# Designing a minibinder for a GreA/GreB domain protein

The target is a transcription elongation factor GreA/GreB C-terminal domain-containing protein from Bdellovibrionales.

Target sequence: MDKLKFIEHVRSQLLKDMAVLKEAARATAEAATHEESKPENEYDTRGLEASYLAGAQSKRIVETEELLVIYKHLEPKMFGPNDPISATALVQVELNDKKMFFFLMPKGGGLNIDFEGQRIQTITPNSPLGEALLGLKVGQVAIVEKGDQVLEYEILSVQ

Starting binder: SRRERIIAQIREKLAEAREALEIARRLRGERGNLSPDELQRFFSSPMNPGEAFQQLVLASFRNLQEAIDFLEIFIRRLERLLRRVQRQ

In silico complex, binder last:
Amino acid sequence: MDKLKFIEHVRSQLLKDMAVLKEAARATAEAATHEESKPENEYDTRGLEASYLAGAQSKRIVETEELLVIYKHLEPKMFGPNDPISATALVQVELNDKKMFFFLMPKGGGLNIDFEGQRIQTITPNSPLGEALLGLKVGQVAIVEKGDQVLEYEILSVQ
Amino acid sequence: SRRERIIAQIREKLAEAREALEIARRLRGERGNLSPDELQRFFSSPMNPGEAFQQLVLASFRNLQEAIDFLEIFIRRLERLLRRVQRQ
């Protein structure tokens, strides 16, 4: 897997997400302005609902812009098998004979990216798996507690 | 054995986390409640190279105090996990 092309792919996806968010926010702002100019009816909360949605959309836009800046200027560390896992590591693991890819970042966890026929999930150190992976090397096992189960993720590769 | 490797990994992670907590507490006392950007610059300096775990953890929170709070909880979780794995 080409790590640099993966990172560019994430940036492209975030740009697309931003365009959608900005258009939705424009439409919401128009709805809020329209509601404010109309005669009030007794139980009409549409203006207030539009204002709450605009606030949430603005927060998502700011968060997405922050991620875009991070990915635009990202200088990824290149990892060998003896390098401890840290930020910007692209990690392949195996759990119960299923192979998975994770991309470890300080911010922006929870993204699911399809790239070159693989699903890559972004994670952070405050997630159970991100916490467990931090500092490990190829061949070691990340241990995650899930209820009364202990999940063992074997580290197959790090880039 | 696999079990012995896992125990060794947990012990190594505990040592790293305990060291990171000690460093974070000292840094807080010397420099105050540093932001993520300040922490990242501090550990990225050739004069202050940090371990990968320290760099990621300490720079990943809104400020140094939150990283300390995380490390305290993380160490307790690792200690519990170690006891659980040793019991098996």
């Amino acid at each position: 897997m080409d790590k640099l092309k993966f990172i560019e792919h994430v940036r492209s996806q975030l740009l697309k997400d931003m365009a959608v968010l900005k258009e939705a926010a424009r439409a919401t702002a128009e709805a809020a302005t329209h509601e404010e100019s109309k005669p009030e009816n007794e139980y009409d909360t549409r203006g207030l609902e539009a204002s709450y949605l605009a606030g949430a959309q603005s927060k998502r836009i700011v968060e997405t812009e922050e991620l875009l800046v991070i990915y635009k200027h990202l200088e990824p560390k290149m990892f060998g098998p003896n390098d401890p896992i840290s930020a910007t590591a692209l990690v392949q693991v195996e759990l119960n004979d299923k192979k998975m890819f994770f991309f470890l970042m300080p911010k922006g966890g929870g993204l699911n990216i399809d790239f070159e026929g693989q699903r890559i999930q972004t994670i952070t150190p405050n997630s159970p798996l991100g916490e467990a992976l931090l500092g490990l090397k190829v061949g070691q096992v990340a241990i995650v507690e899930k209820g009364d189960q202990v999940l063992e993720y074997e580290i197959l590769s790090v880039q | 054995s696999r079990r012995e490797r896992i125990i060794a990994q947990i012990r190594e992670k505990l040592a790293e986390a305990r060291e990171a907590l000690e460093i974070a507490r000292r840094l807080r006392g010397e420099r105050g409640n540093l932001s993520p950007d300040e922490l990242q610059r501090f550990f990225s300096s050739p004069m202050n190279p940090g371990e990968a775990f320290q760099q990621l953890v300490l720079a990943s929170f809104r400020n140094l105090q939150e990283a300390i709070d995380f490390l305290e909880i993380f160490i307790r979780r690792l200690e519990r996990l170690l006891r659980r794995v040793q019991r098996q």

All structures and binding changes described here are computed predictions, not measurements.

## Along the binder's helices 1, 3 and 4

What would you expect from the mutation R84T in helix 4? Expect weaker binding. A long, positive side chain becomes short and neutral, but neither design has a reliable placement on the target, so contacts cannot explain the loss. The starting design remains the incumbent, the best so far and the parent of the next candidate.

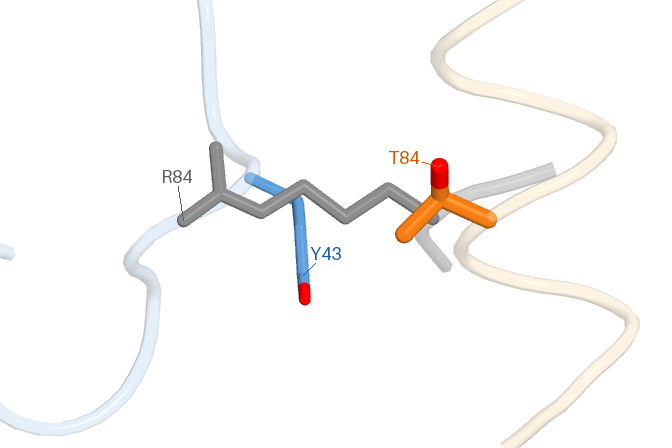
R84T near target Y43, with the old side chain gray, the new one orange and the target residue blue. These views use one predicted model apiece and draw its polar contacts as dashes; the description keeps to bonds found in a majority of the models.

Do I6F, F53L and F74M together make a better binder? No, the prediction is a worse one. These mutations reshape hydrophobic side chains in helices 1, 3 and 4. The binding mode stays uncertain, and so does the cause.

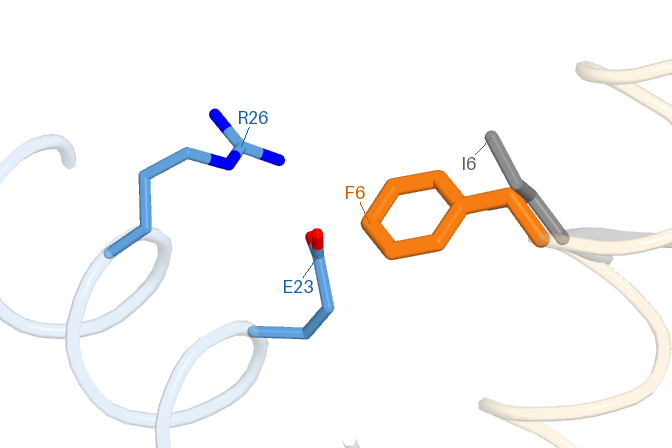
Binder mutation I6F with target E23 and R26.

Would you classify F53Y with R84S as affinity-enhancing, affinity-reducing or neutral? It is predicted to reduce affinity. Helix 3 gains a hydroxyl and helix 4 loses a charge, again with no trustworthy contacts to interpret.

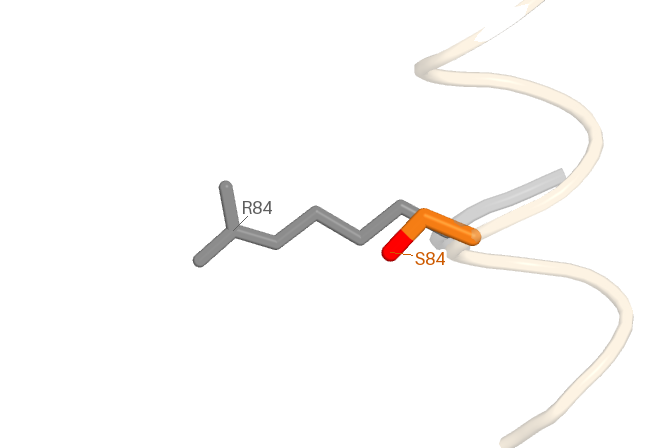
Binder mutation R84S, with no target residue close enough to draw.

What should happen with K13E and F70D? Weaker binding is expected. One mutation reverses a charge in helix 1, and the other replaces an aromatic ring in helix 4 with aspartate, a poor helix former. The fold might suffer, but there is no dependable complex to supply an explanation.

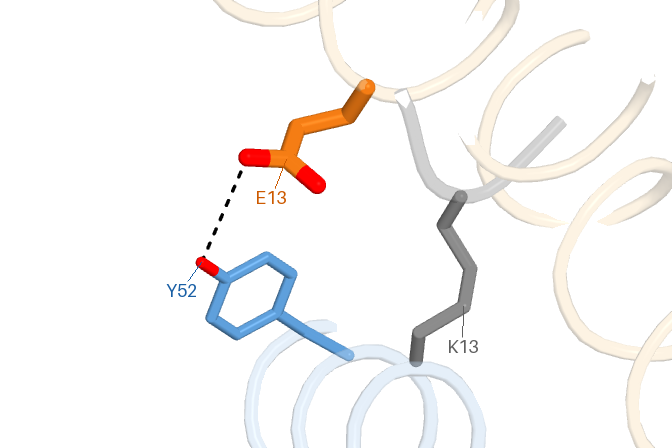
Binder mutation K13E with target Y52.

Does F53H alone improve the binder? No, predicted binding is weaker. The placement is still unresolved, leaving it unclear why a more polar ring in helix 3 hurts. The starting design is still the incumbent.

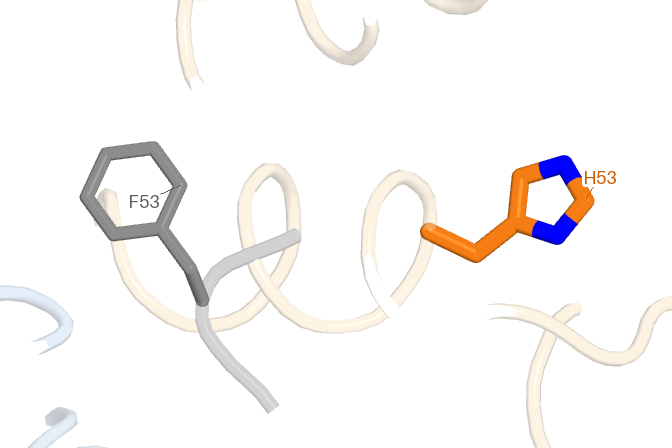
Binder mutation F53H, with no target residue within drawing range.

How would you classify A52L with L58E, both in helix 3? The pair is predicted to enhance affinity greatly, and it becomes the incumbent. The binder now takes a defined position, in which its E58 forms a salt bridge with target K77 and its L52 grazes target L134. A carboxylate complements lysine as leucine cannot, while the longer side chain at 52 reaches toward a hydrophobic patch. Either or both could account for the gain.

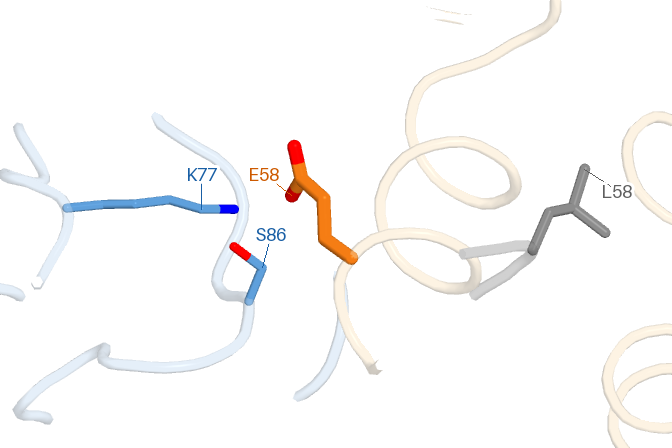
Binder mutation L58E with target K77 and S86.

What would you expect from adding Q9S, A59D and R84A? Expect much weaker binding. In the incumbent, Q9 in helix 1 rests against target L136 and Q140 and hydrogen-bonds to the V141 backbone. Binder R84 pairs with target E145, bonds to the backbone of G147 and D148, and lies against D148 and V150. Serine and alanine probably lack the reach for these jobs, while A59D puts a charge where helix 3 brushes target P106 and P125. The candidate has no reliable placement, and the blame cannot be divided.

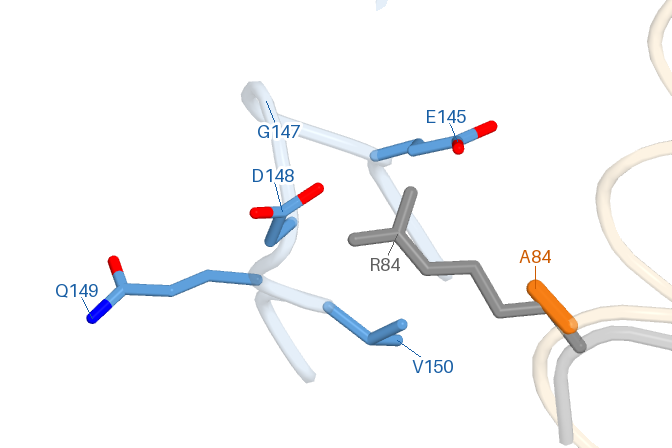
Binder mutation R84A with target E145, G147, D148, Q149 and V150.

Do I6F, K13L and E51K strengthen binding? No, it is predicted to be far weaker, and the binding mode becomes uncertain. Binder I6 had nestled against target V141 and I143, where a ring may be too bulky. Leucine cannot reproduce the hydrogen bonds from binder K13 to the target backbone at A132 and L134, and E51K reverses a charge beside target P84. Any of these may contribute.

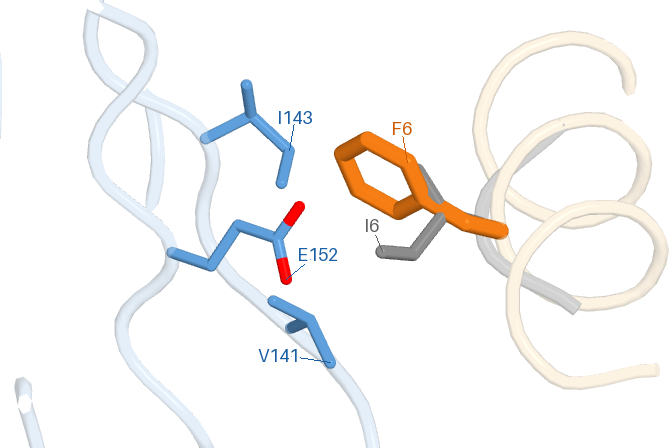
Binder mutation I6F with target V141, I143 and E152.

## Binder helix 2 and position 55

Is E38Q affinity-enhancing, affinity-reducing or neutral? It is about neutral in the prediction, so the incumbent stays. Neither side chain at this helix 2 position keeps a contact with the target. Elsewhere, binder S60 gains a contact with target K107, and binder Q55 loses its hydrogen bond to the backbone of target G135.

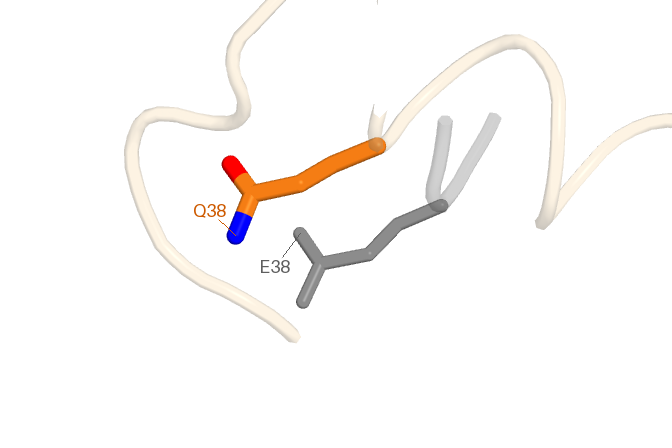
Binder mutation E38Q, with no target residue near enough to show.

What would Q55E do to the incumbent? Expect weaker binding. Glutamine in helix 3 leans on target S86 and bonds to the G135 backbone, whereas glutamate finds no lasting partner. The binder also shifts, and its E58 loses the salt bridge to target K77. Since the previous candidate gives up the G135 bond at no clear cost, the wider rearrangement may matter more than that bond.

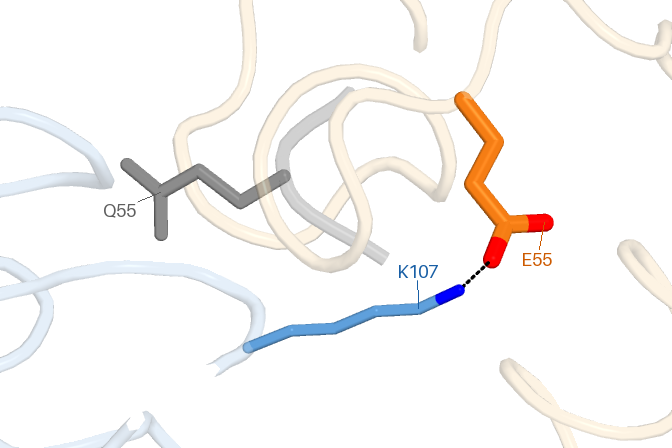
Binder mutation Q55E with target K107, the old binder overlaid on the new pose.

## Around target residues 131 to 150

Do K13Q, P46A and I73G make a better binder? Yes, predicted binding improves, and all three are carried forward. Binder Q13 trades lysine's backbone hydrogen bonds for packing against target L136. Loop position 46 makes no steady contact before or after. In helix 4, G73 just reaches target E131, where isoleucine had no regular partner, and binder F70 gains a contact with target L134. Removing bulk may let this helix settle closer, though no mutation is tested alone.

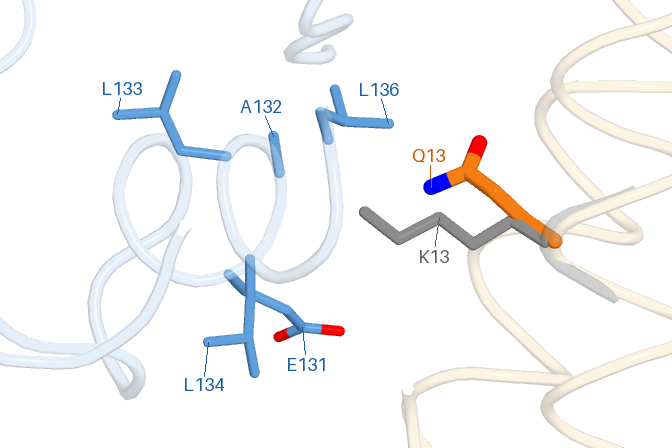
Binder mutation K13Q with target E131, A132, L133, L134 and L136.

How would you classify Q55M, R77K and R80M together? They are predicted to reduce affinity. Binder M55 keeps target S86 and adds P84 and G135, and binder A59 now rests on target P125, but helix 4 loses ground. Lysine at binder position 77 retains the salt bridge to target E131 without arginine's packing there or its hydrogen bond to the I143 backbone. Methionine at 80 gives up both packing and charge pairing with target E145. These losses plausibly outweigh the added contacts.

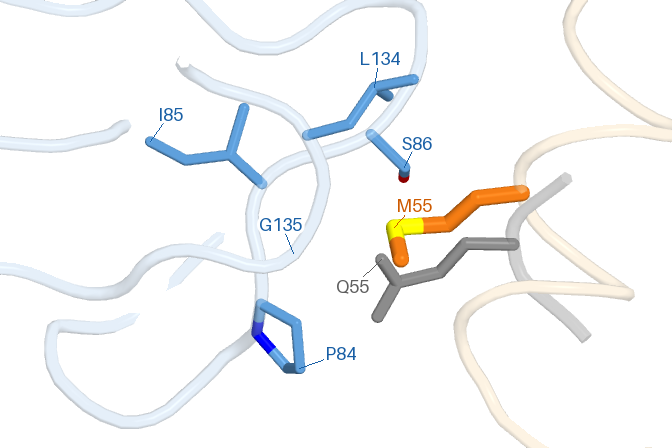
Binder mutation Q55M with target P84, I85, S86, L134 and G135.

What do you expect of I6R, Q9E and R84E? Much weaker binding is predicted, with no dependable placement. I6R brings charge to a hydrophobic contact with target V141. Q9E removes the amide that can donate a hydrogen bond to that residue's backbone, and R84E puts a negative charge where arginine paired with target E145. Each is a plausible mismatch.

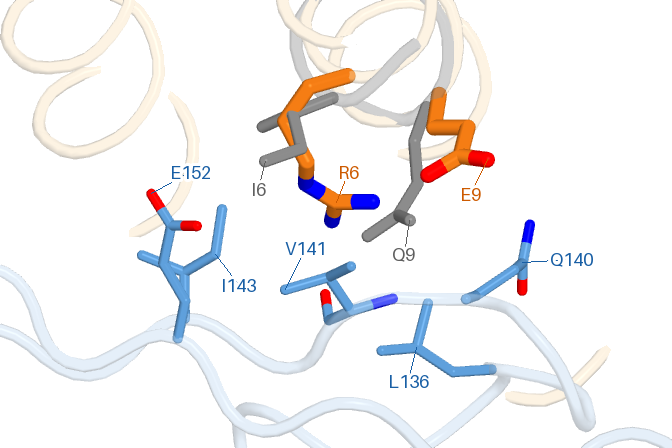
Binder mutations I6R and Q9E with target L136, Q140, V141, I143 and E152.

Do I10V, R80K and R84K improve the binder? No, modelled binding is weaker. Both lysines keep salt bridges to target E145, and binder K84 preserves the contacts with target D148 and V150. However, binder positions 80 and 81 stop packing against E145, and V10 in helix 1 loses isoleucine's light touch on target I143. This suggests that side-chain shape matters even when charge is conserved.

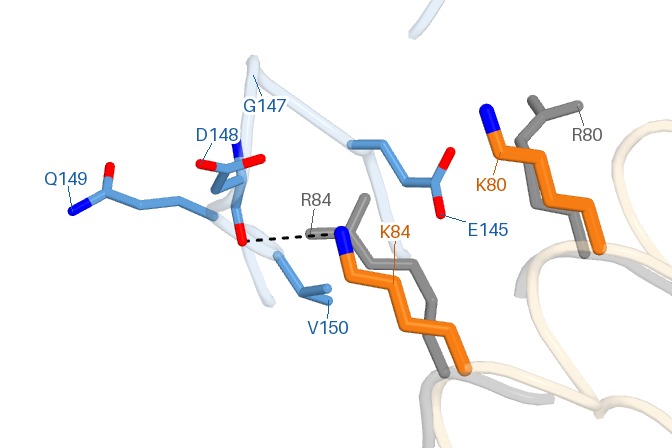
Binder mutations R80K and R84K with target E145, G147, D148, Q149 and V150.

Would Q9L, A20L and R77F enhance affinity, reduce it or leave it alone? They greatly reduce predicted affinity, and the binder's position becomes uncertain. Leucine at 9 cannot offer a side-chain hydrogen bond to target V141. Phenylalanine at 77 can neither pair with target E131 nor bond to the I143 backbone. Binder A20, in helix 1, had no steady contact, making the other two mutations the likelier causes.

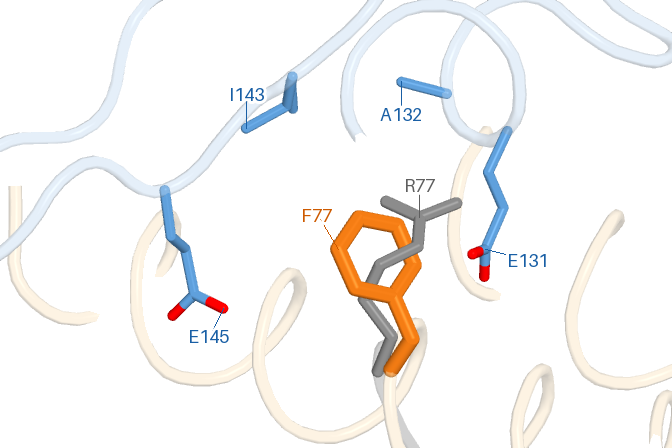
Binder mutation R77F with target E131, A132, I143 and E145.

## The edges of the interface

What would you expect from V85F, near the end of helix 4? Expect stronger binding, and this candidate becomes the incumbent. Valine makes no sustained contact, whereas phenylalanine lies against I143 and V150 on the target's strands. This mutation stands alone and so earns the credit, probably because its larger ring covers hydrophobic surface that valine cannot reach.

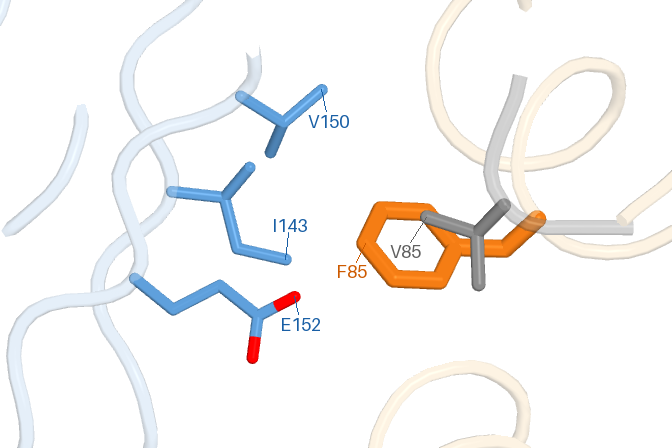
Binder mutation V85F with target I143, V150 and E152.

Do R2E, Q9A and E58F make a better binder? No, the prediction is far worse, with no settled binding mode. R2E turns helix 1's partner for target E152 and E154 into a like charge. Q9A removes the side chain that meets target L136, Q140 and V141, and E58F removes the partner of target K77. Their separate costs are unknown.

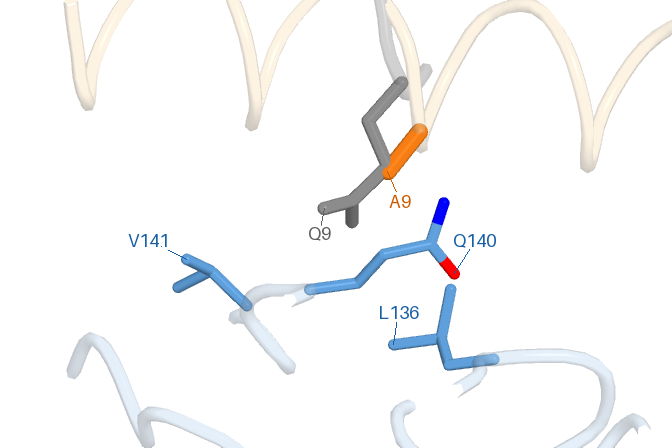
Binder mutation Q9A with target L136, Q140 and V141.

How would you classify Q55E on the present incumbent? It is predicted to be about neutral and is not kept. Glutamine and glutamate both rest against target S86, and here glutamine has no G135 hydrogen bond to lose. The same mutation earlier shifted the binder, so its effect appears to depend on the surrounding interface.

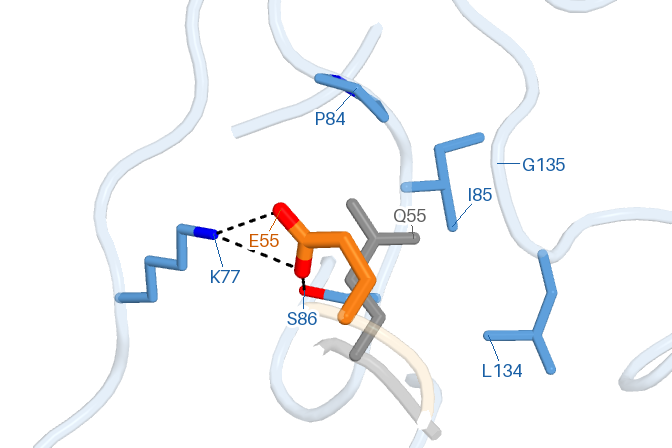
Binder mutation Q55E with target K77, P84, I85, S86, L134 and G135.

## What this target wants from a binder

The best design is the V85F candidate, which also carries K13Q, P46A, A52L, L58E and I73G. It has a confidently modelled interface and is predicted to bind far better than the start.

Final binder: SRRERIIAQIREQLAEAREALEIARRLRGERGNLSPDELQRFFSSAMNPGELFQQLVEASFRNLQEAIDFLEGFIRRLERLLRRFQRQ

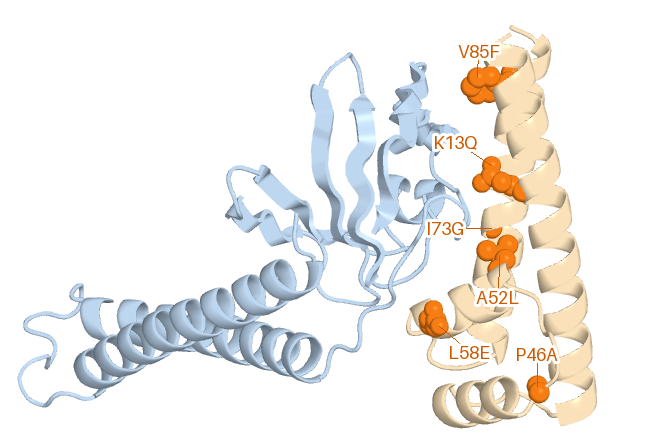
The final complex, with the target pale blue, the binder pale orange and side chains that differ from the start as orange spheres.

On helix 4, the predictions favor arginines at 77, 80 and 84, which combine packing with salt bridges to target E131 or E145. Large hydrophobic residues accompany them: binder F70 meets target P125, E131 and L134, binder F74 meets target E131, binder L81 meets target I143 and E145, and binder F85 covers target I143 and V150.

On helix 1, the favored design uses R2 and R5 to complement the target's acidic E152 and E154 patch, aliphatic I6 against target V141, and Q9 and Q13 against target L136, with Q9 also bonding to the target backbone. On helix 3, it places hydrophobic L52 against target L134 and acidic E58 opposite target K77.

The predictions argue against reversing or removing paired charges, trading the helix 4 arginines for lysines, and replacing binder Q9, although these warnings rest on combined mutations. They favor keeping that polar network while extending hydrophobic contact at its edge.